The target is the YjeF C-terminal domain-containing protein from Paraphotobacterium marinum.

Target sequence: MDTIVIGPGLGRNSWGTNVWNEVKKSKIKKVIDADALYFLSKENMTKEDCILTPHLMEASRLLNIPKIDIQHSPIESLKKLTKKYNAKVVLKGAGSLLADSKENIYCTGLSEPAMASAGFGDVLSGITGGLISQGMDADDALKLAVYLHVFISKKIVKESNKRVLLASDLLVELQRNIF

Starting minibinder sequence: MEELIDLGIKVKDVSFASLRRVQDLAEDYIKRQKEGGRYRFRVKFAKYEVEVRARVTKLSDDDFFIDELFIFFPN

Computed backbone of the complex, before any changes:
Amino acid sequence: MDTIVIGPGLGRNSWGTNVWNEVKKSKIKKVIDADALYFLSKENMTKEDCILTPHLMEASRLLNIPKIDIQHSPIESLKKLTKKYNAKVVLKGAGSLLADSKENIYCTGLSEPAMASAGFGDVLSGITGGLISQGMDADDALKLAVYLHVFISKKIVKESNKRVLLASDLLVELQRNIF
Amino acid sequence: MEELIDLGIKVKDVSFASLRRVQDLAEDYIKRQKEGGRYRFRVKFAKYEVEVRARVTKLSDDDFFIDELFIFFPN
Repeated sequence: MDTIVIGPGLGRNSWGTNVWNEVKKSKIKKVIDADALYFLSKENMTKEDCILTPHLMEASRLLNIPKIDIQHSPIESLKKLTKKYNAKVVLKGAGSLLADSKENIYCTGLSEPAMASAGFGDVLSGITGGLISQGMDADDALKLAVYLHVFISKKIVKESNKRVLLASDLLVELQRNIF
Repeated sequence: MEELIDLGIKVKDVSFASLRRVQDLAEDYIKRQKEGGRYRFRVKFAKYEVEVRARVTKLSDDDFFIDELFIFFPN
């Protein structure tokens, strides 16, 4: 099963726009994150058989509602996102909220304060894409990816006493624990 | 058979703030059991009866690491 991860490192210039326009035409399953979510917010389309991984500001843009309303009603916001795009959604906040293809909604773990570093969110979309490309069902891959993202982050913080995690730290721990 | 546990959560709505609170209370409850392993229990949380699933590694008699924590919303 083929999967495209788009958004991290994409940019919003002409190159990023051209890549988005080509990728959006593909029927290959997609994990849509970061700047690809910015491009998606400007479209009038659903993304069936796709996974969206917005954080609060990205979700605000996708729904055209204030970030504060999402913070106060994240379950309803998650349902609105899945309905608007006909997609699986991870809403990233003080804990990640997921909606799977069976309309199950669950929250996984705590965000660690150290997870605020730049690029850290890109690892989630990469893990998700990697698991699906290895043949895992998309609902299972998303659930496992979110779990690993939080679990590995908590393990690194506990073992290293780091206050800030880098994306490279997480990738090293993933290689030790999964790959 | 998932036992219903009263964590004392007194919120009307689910927000990111109340999600953080229910997770903290669930962790405190789990650590008070003083046992490693897997946990499954139900909690009243706003208008939902959620299921908490966790995995815990016992590091010492007073040190527990929660490896996994999921809160499942019904329907």

All structures and binding effects here are computed estimates that experiments would need to confirm.

## Variant 1: E27D/F65Y

Would the E27D/F65Y variant outcompete the starting binder for the target? No, it is predicted to lose. In the binder's first helix, E27 forms a salt bridge with target K154, which the shorter aspartate probably cannot reach. On the binder's third strand, F65 lies against target F151, K154 and K158, whereas tyrosine keeps only F151. Either change could be responsible.

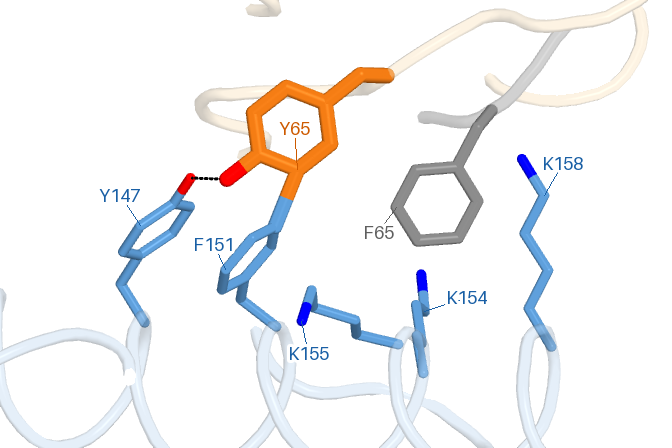
F65Y, with the old side chain gray, the new one orange, and target residues including F151, K154 and K158 blue. Here and below, any dashes link polar atoms that lie close in one sampled model; the discussion ignores those that don't recur across predictions.

## Variant 2: D67L/F72A

Is the interaction likely to be reinforced by D67L/F72A? No, it is predicted to be undermined. On the binder's third strand, D67 makes a backbone hydrogen bond to target Y147 and touches F151, while F72 rests on target Y106. The variant cannot be placed reliably on the target, so contacts cannot show which change does the harm.

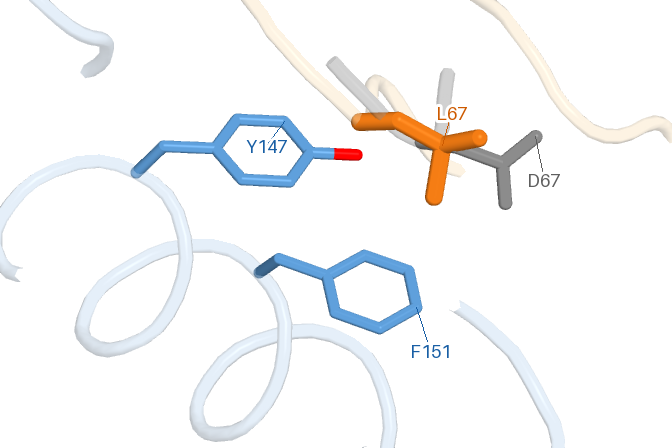
D67L beside target Y147 and F151.

## Variant 3: K47E/D63N

Say we engineer K47E/D63N into the binder: gain, loss, or no real change in binding? A predicted loss. Binder loop residue K47 only grazes target E76, while D63 on the third strand forms a salt bridge with target K158. Neither replacement holds a lasting contact, probably because each removes a charge complementary to the target's.

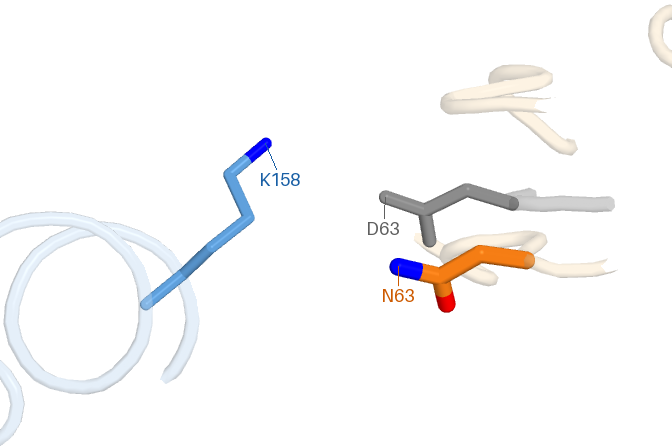
D63N beside target K158.

## Variant 4: L69Y

Would L69Y outcompete the starting binder? Yes, it is predicted to. This third-strand position keeps its backbone hydrogen bond with target G109, and the tyrosine adds packing against G109 and L110. The broad ring plausibly covers this target loop better than leucine, outweighing the lost salt bridges to target K154 and K158. L69Y becomes the current lead.

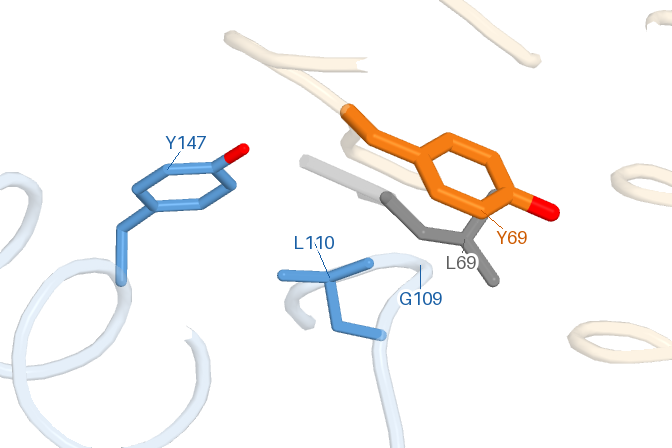
L69Y with target G109, L110 and Y147.

## Variant 5: Q23S

Is Q23S likely to reinforce the current lead's interaction? No, predicted binding stays about the same. Q23, in the binder's first helix, hydrogen-bonds to the backbone of target T108 and touches G109. The small serine touches target L110 instead, while binder D63 regains its salt bridge and Y69 loses its L110 contact. These exchanges may cancel out, and Q23 stays.

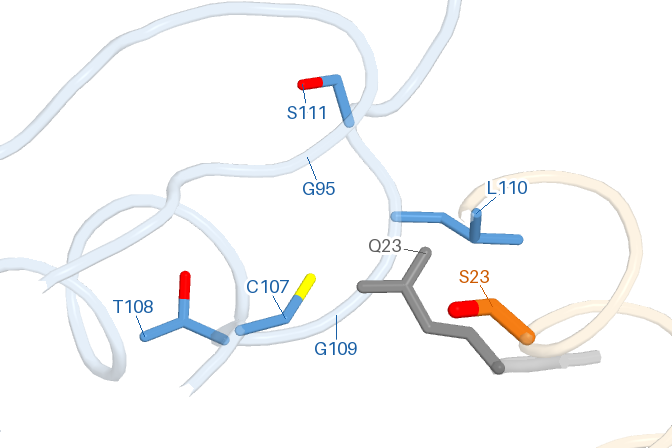
Q23S near target T108, G109 and L110.

## Variant 6: F72H

Suppose we introduce F72H: does binding rise, fall or hold? It is predicted to fall. Both rings rest against target Y106, and the binder even gains contacts elsewhere, so the contacts do not explain the result. The more polar histidine may be costlier to bury.

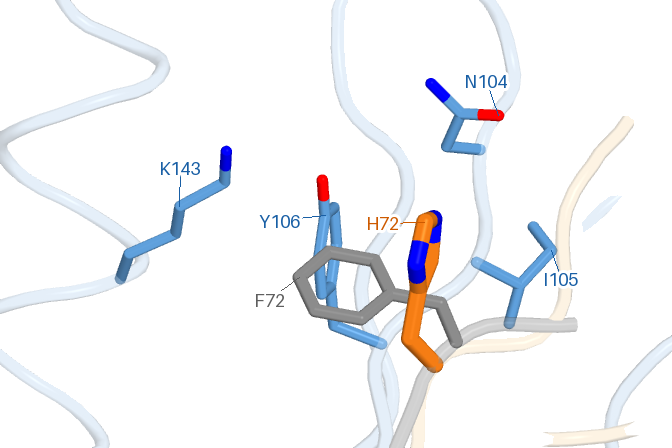
F72H near target N104, I105 and Y106.

## Variant 7: Q23R

Would Q23R outcompete the current lead? No, it is expected to lose. Arginine reaches along target G109 and L110 and hydrogen-bonds to S111, but gives up glutamine's bond to the T108 backbone. Serine loses that bond without penalty, so arginine's bulk or charge is the likelier problem.

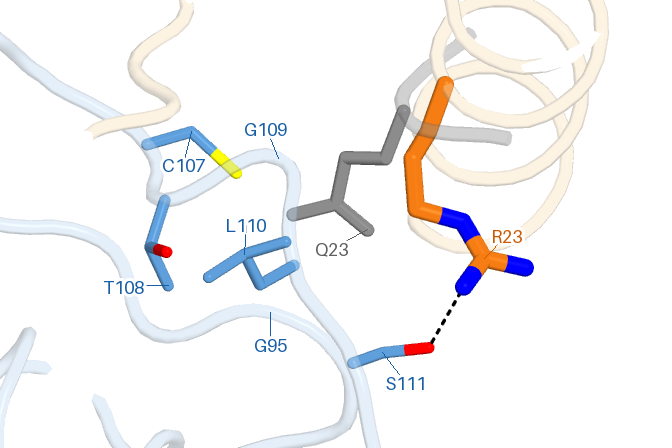
Q23R beside target T108, G109, L110 and S111.

## Variant 8: S15A/F73R

Is the interaction likely to be strengthened by S15A/F73R? No, it is predicted to be severely weakened. In the binder's loops, S15 touches target H72, while F73 lies against target I75 and I105 and pairs with the I105 backbone. No dependable bound arrangement emerges for the variant. A charge between isoleucines is a plausible cause, though S15A may contribute.

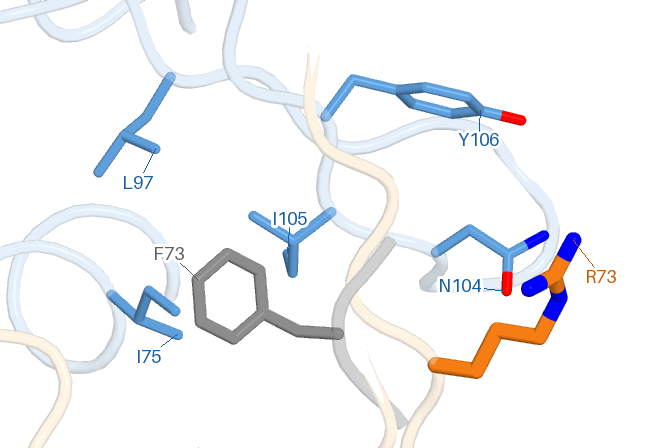
F73R among target I75, L97 and I105.

## Variant 9: E68P/F73L

Say we build in E68P/F73L: gain, loss, or no real change? A predicted gain in binding. On the binder's third strand, E68 only brushes target Y147, whereas proline nestles against Y147, V150 and F151. Binder L73 preserves phenylalanine's packing and backbone pairing. A nonpolar ring plausibly suits the hydrophobic face of the target helix, but neither change is tested alone. Both join L69Y in the current lead.

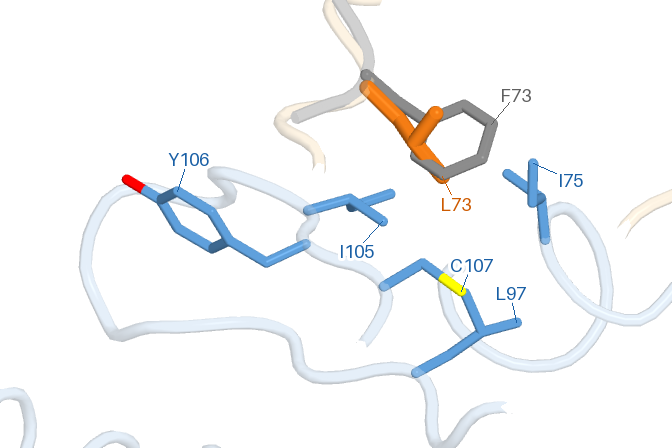
F73L among target I75, L97 and I105.

## Variant 10: F16H/F65W

Would F16H/F65W beat the current lead for the target? No, it is predicted to lose by a wide margin. F16, in the binder's first helix, fills a pocket lined by target L56, Q71, P74, L91, G93, A94 and L97, and pairs with the Q71 backbone. Histidine merely skims A94, and binder S15 loses target H72. Since W65 retains the contacts of F65, the vacated, largely nonpolar pocket is the likelier cause.

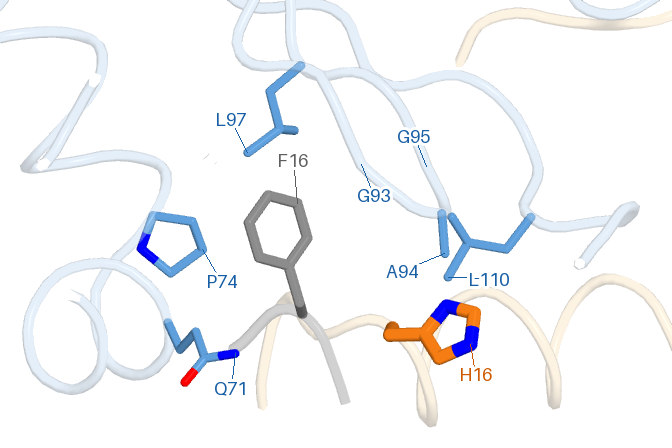
F16H with target Q71, P74, A94 and L97.

## Variant 11: F72I

Is F72I likely to reinforce the interaction? No, it is predicted to leave it much as it is. Isoleucine keeps the contact with target Y106 but drops N104, with small gains and losses elsewhere. Together with F72H, this suggests that hydrophobicity matters more here than a ring. The current lead keeps F72.

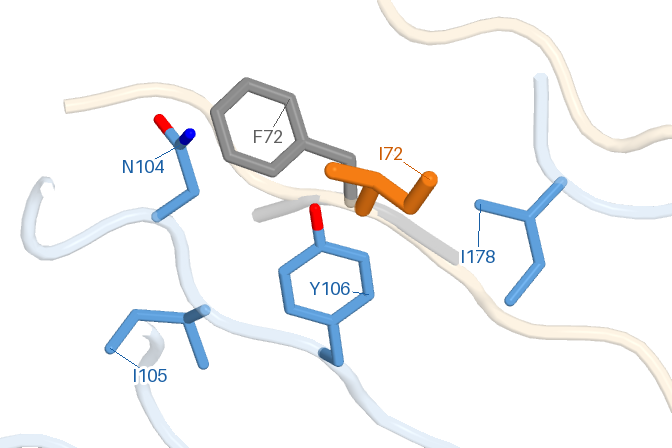
F72I near target N104, I105 and Y106.

## Variant 12: F65W/F70D

Suppose the binder carries F65W/F70D: does binding improve, decline or hold? A large decline is predicted. On the binder's third strand, F70 spans target Y106, T108, K143, V146 and Y147, while F65 lies along the target helix. The variant finds no convincing placement. Burying aspartate in a mostly nonpolar patch is probably costly, although W65 is never tested alone and may share the blame.

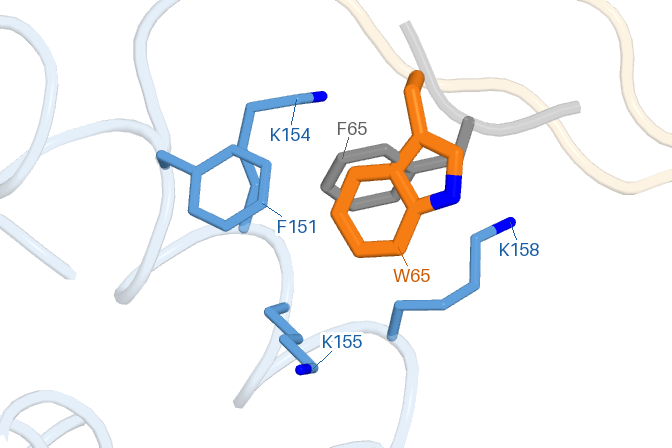
F65W, laid onto the earlier design's pose, with target F151, K154, K155 and K158.

## Variant 13: E27T/P68F

Would E27T/P68F outcompete the current lead? Yes, the prediction is that it would. Binder E27 scarcely reaches target L110, and T27 has no persistent contact. F68 leaves proline's site on the target helix and takes over the backbone pairing with target G109 from binder Y69.

The pose shifts, with the third strand apparently sliding by one residue: binder F70 now pairs with target C107, and F72 with target I105. In the binder's helix, L19 gains target L110 and R20 bonds to the target S111 backbone, although F16 loses target L56 and L91. The benefit may come from this whole rearrangement, and neither change can be credited alone. Both enter the current lead.

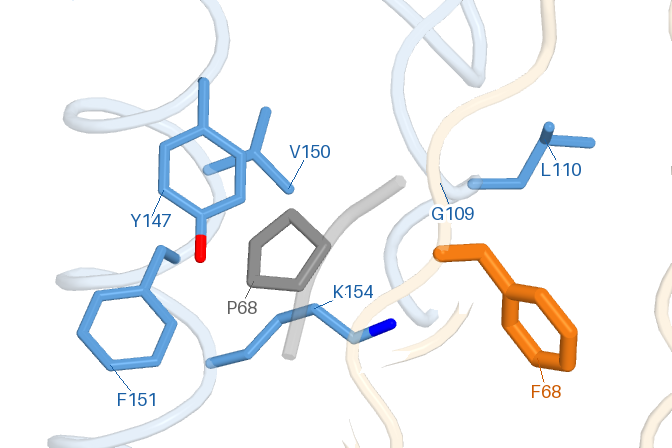
P68F with target G109, L110, Y147, V150 and F151.

## Variant 14: F72I

In this shifted pose, is F72I likely to tighten the interaction? No, modelled binding is about the same. Binder F72 now lies against target I75 and I105 and pairs with the I105 backbone. Isoleucine does likewise, suggesting that this patch accepts different hydrophobic shapes. F72 stays.

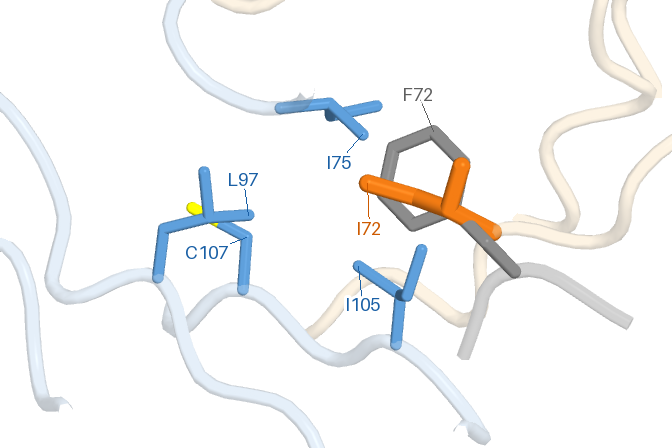
F72I among target I75, L97, I105 and C107.

## Variant 15: Q23E/F68P

Say we engineer in Q23E/F68P: gain, loss, or no real change? A computed loss of binding. Binder E23 keeps glutamine's packing and hydrogen bond with target L110, while P68 returns to target Y147, V150 and F151 and lacks the G109 pairing. Binder L19 and R20 lose their hold on target L110 and S111. Proline has no backbone NH and may disfavor the shifted strand pairing, though the new charge on E23 could also matter.

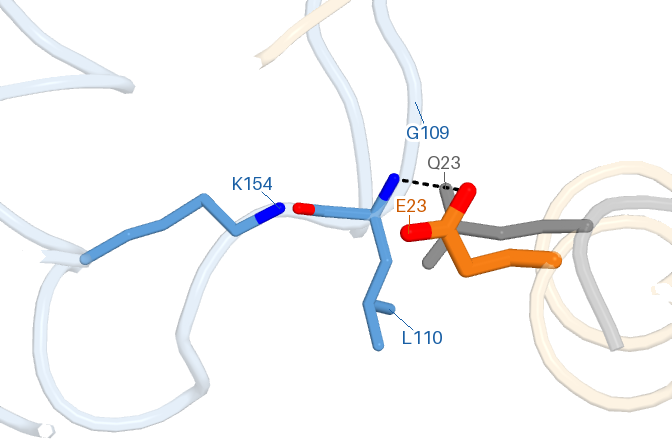
Q23E near target G109, L110 and K154.

## What this target wants

The best design is variant 13, which carries E27T/E68F/L69Y/F73L relative to the start and is predicted to bind far better.

Final sequence: MEELIDLGIKVKDVSFASLRRVQDLATDYIKRQKEGGRYRFRVKFAKYEVEVRARVTKLSDDDFFIDFYFIFLPN

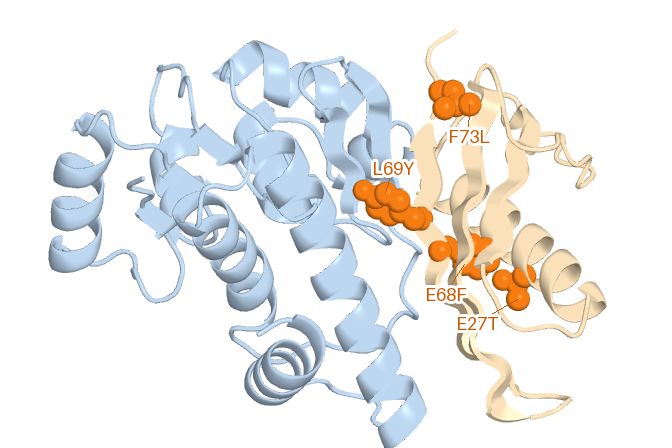
The final complex, with the target pale blue, the binder pale orange and the side chains that differ from the start as orange spheres.

The predictions favor a binder strand that pairs its backbone with target G109, C107 and I105, here through F68, F70 and F72. Its side chains are best kept largely hydrophobic, with binder Y69 and I71 covering target Y106, and either phenylalanine or isoleucine at position 72 against target I75 and I105.

On either side, they favor binder F16 in the pocket by target P74 and A94, F65 against target F151 and the nearby lysines, and an acidic D63 opposite target K158. Binder L19, R20 and a neutral Q23 engage the target's L110 loop, while D67 bonds to target Y147.

Polar or charged replacements for the binder's packed phenylalanines are best avoided: every large predicted loss includes one, though always alongside another change. Other choices depend on context. Proline at binder position 68 features in a gain when it replaces glutamate and in a loss when it replaces phenylalanine, so each side chain needs to be judged together with the strand alignment it supports.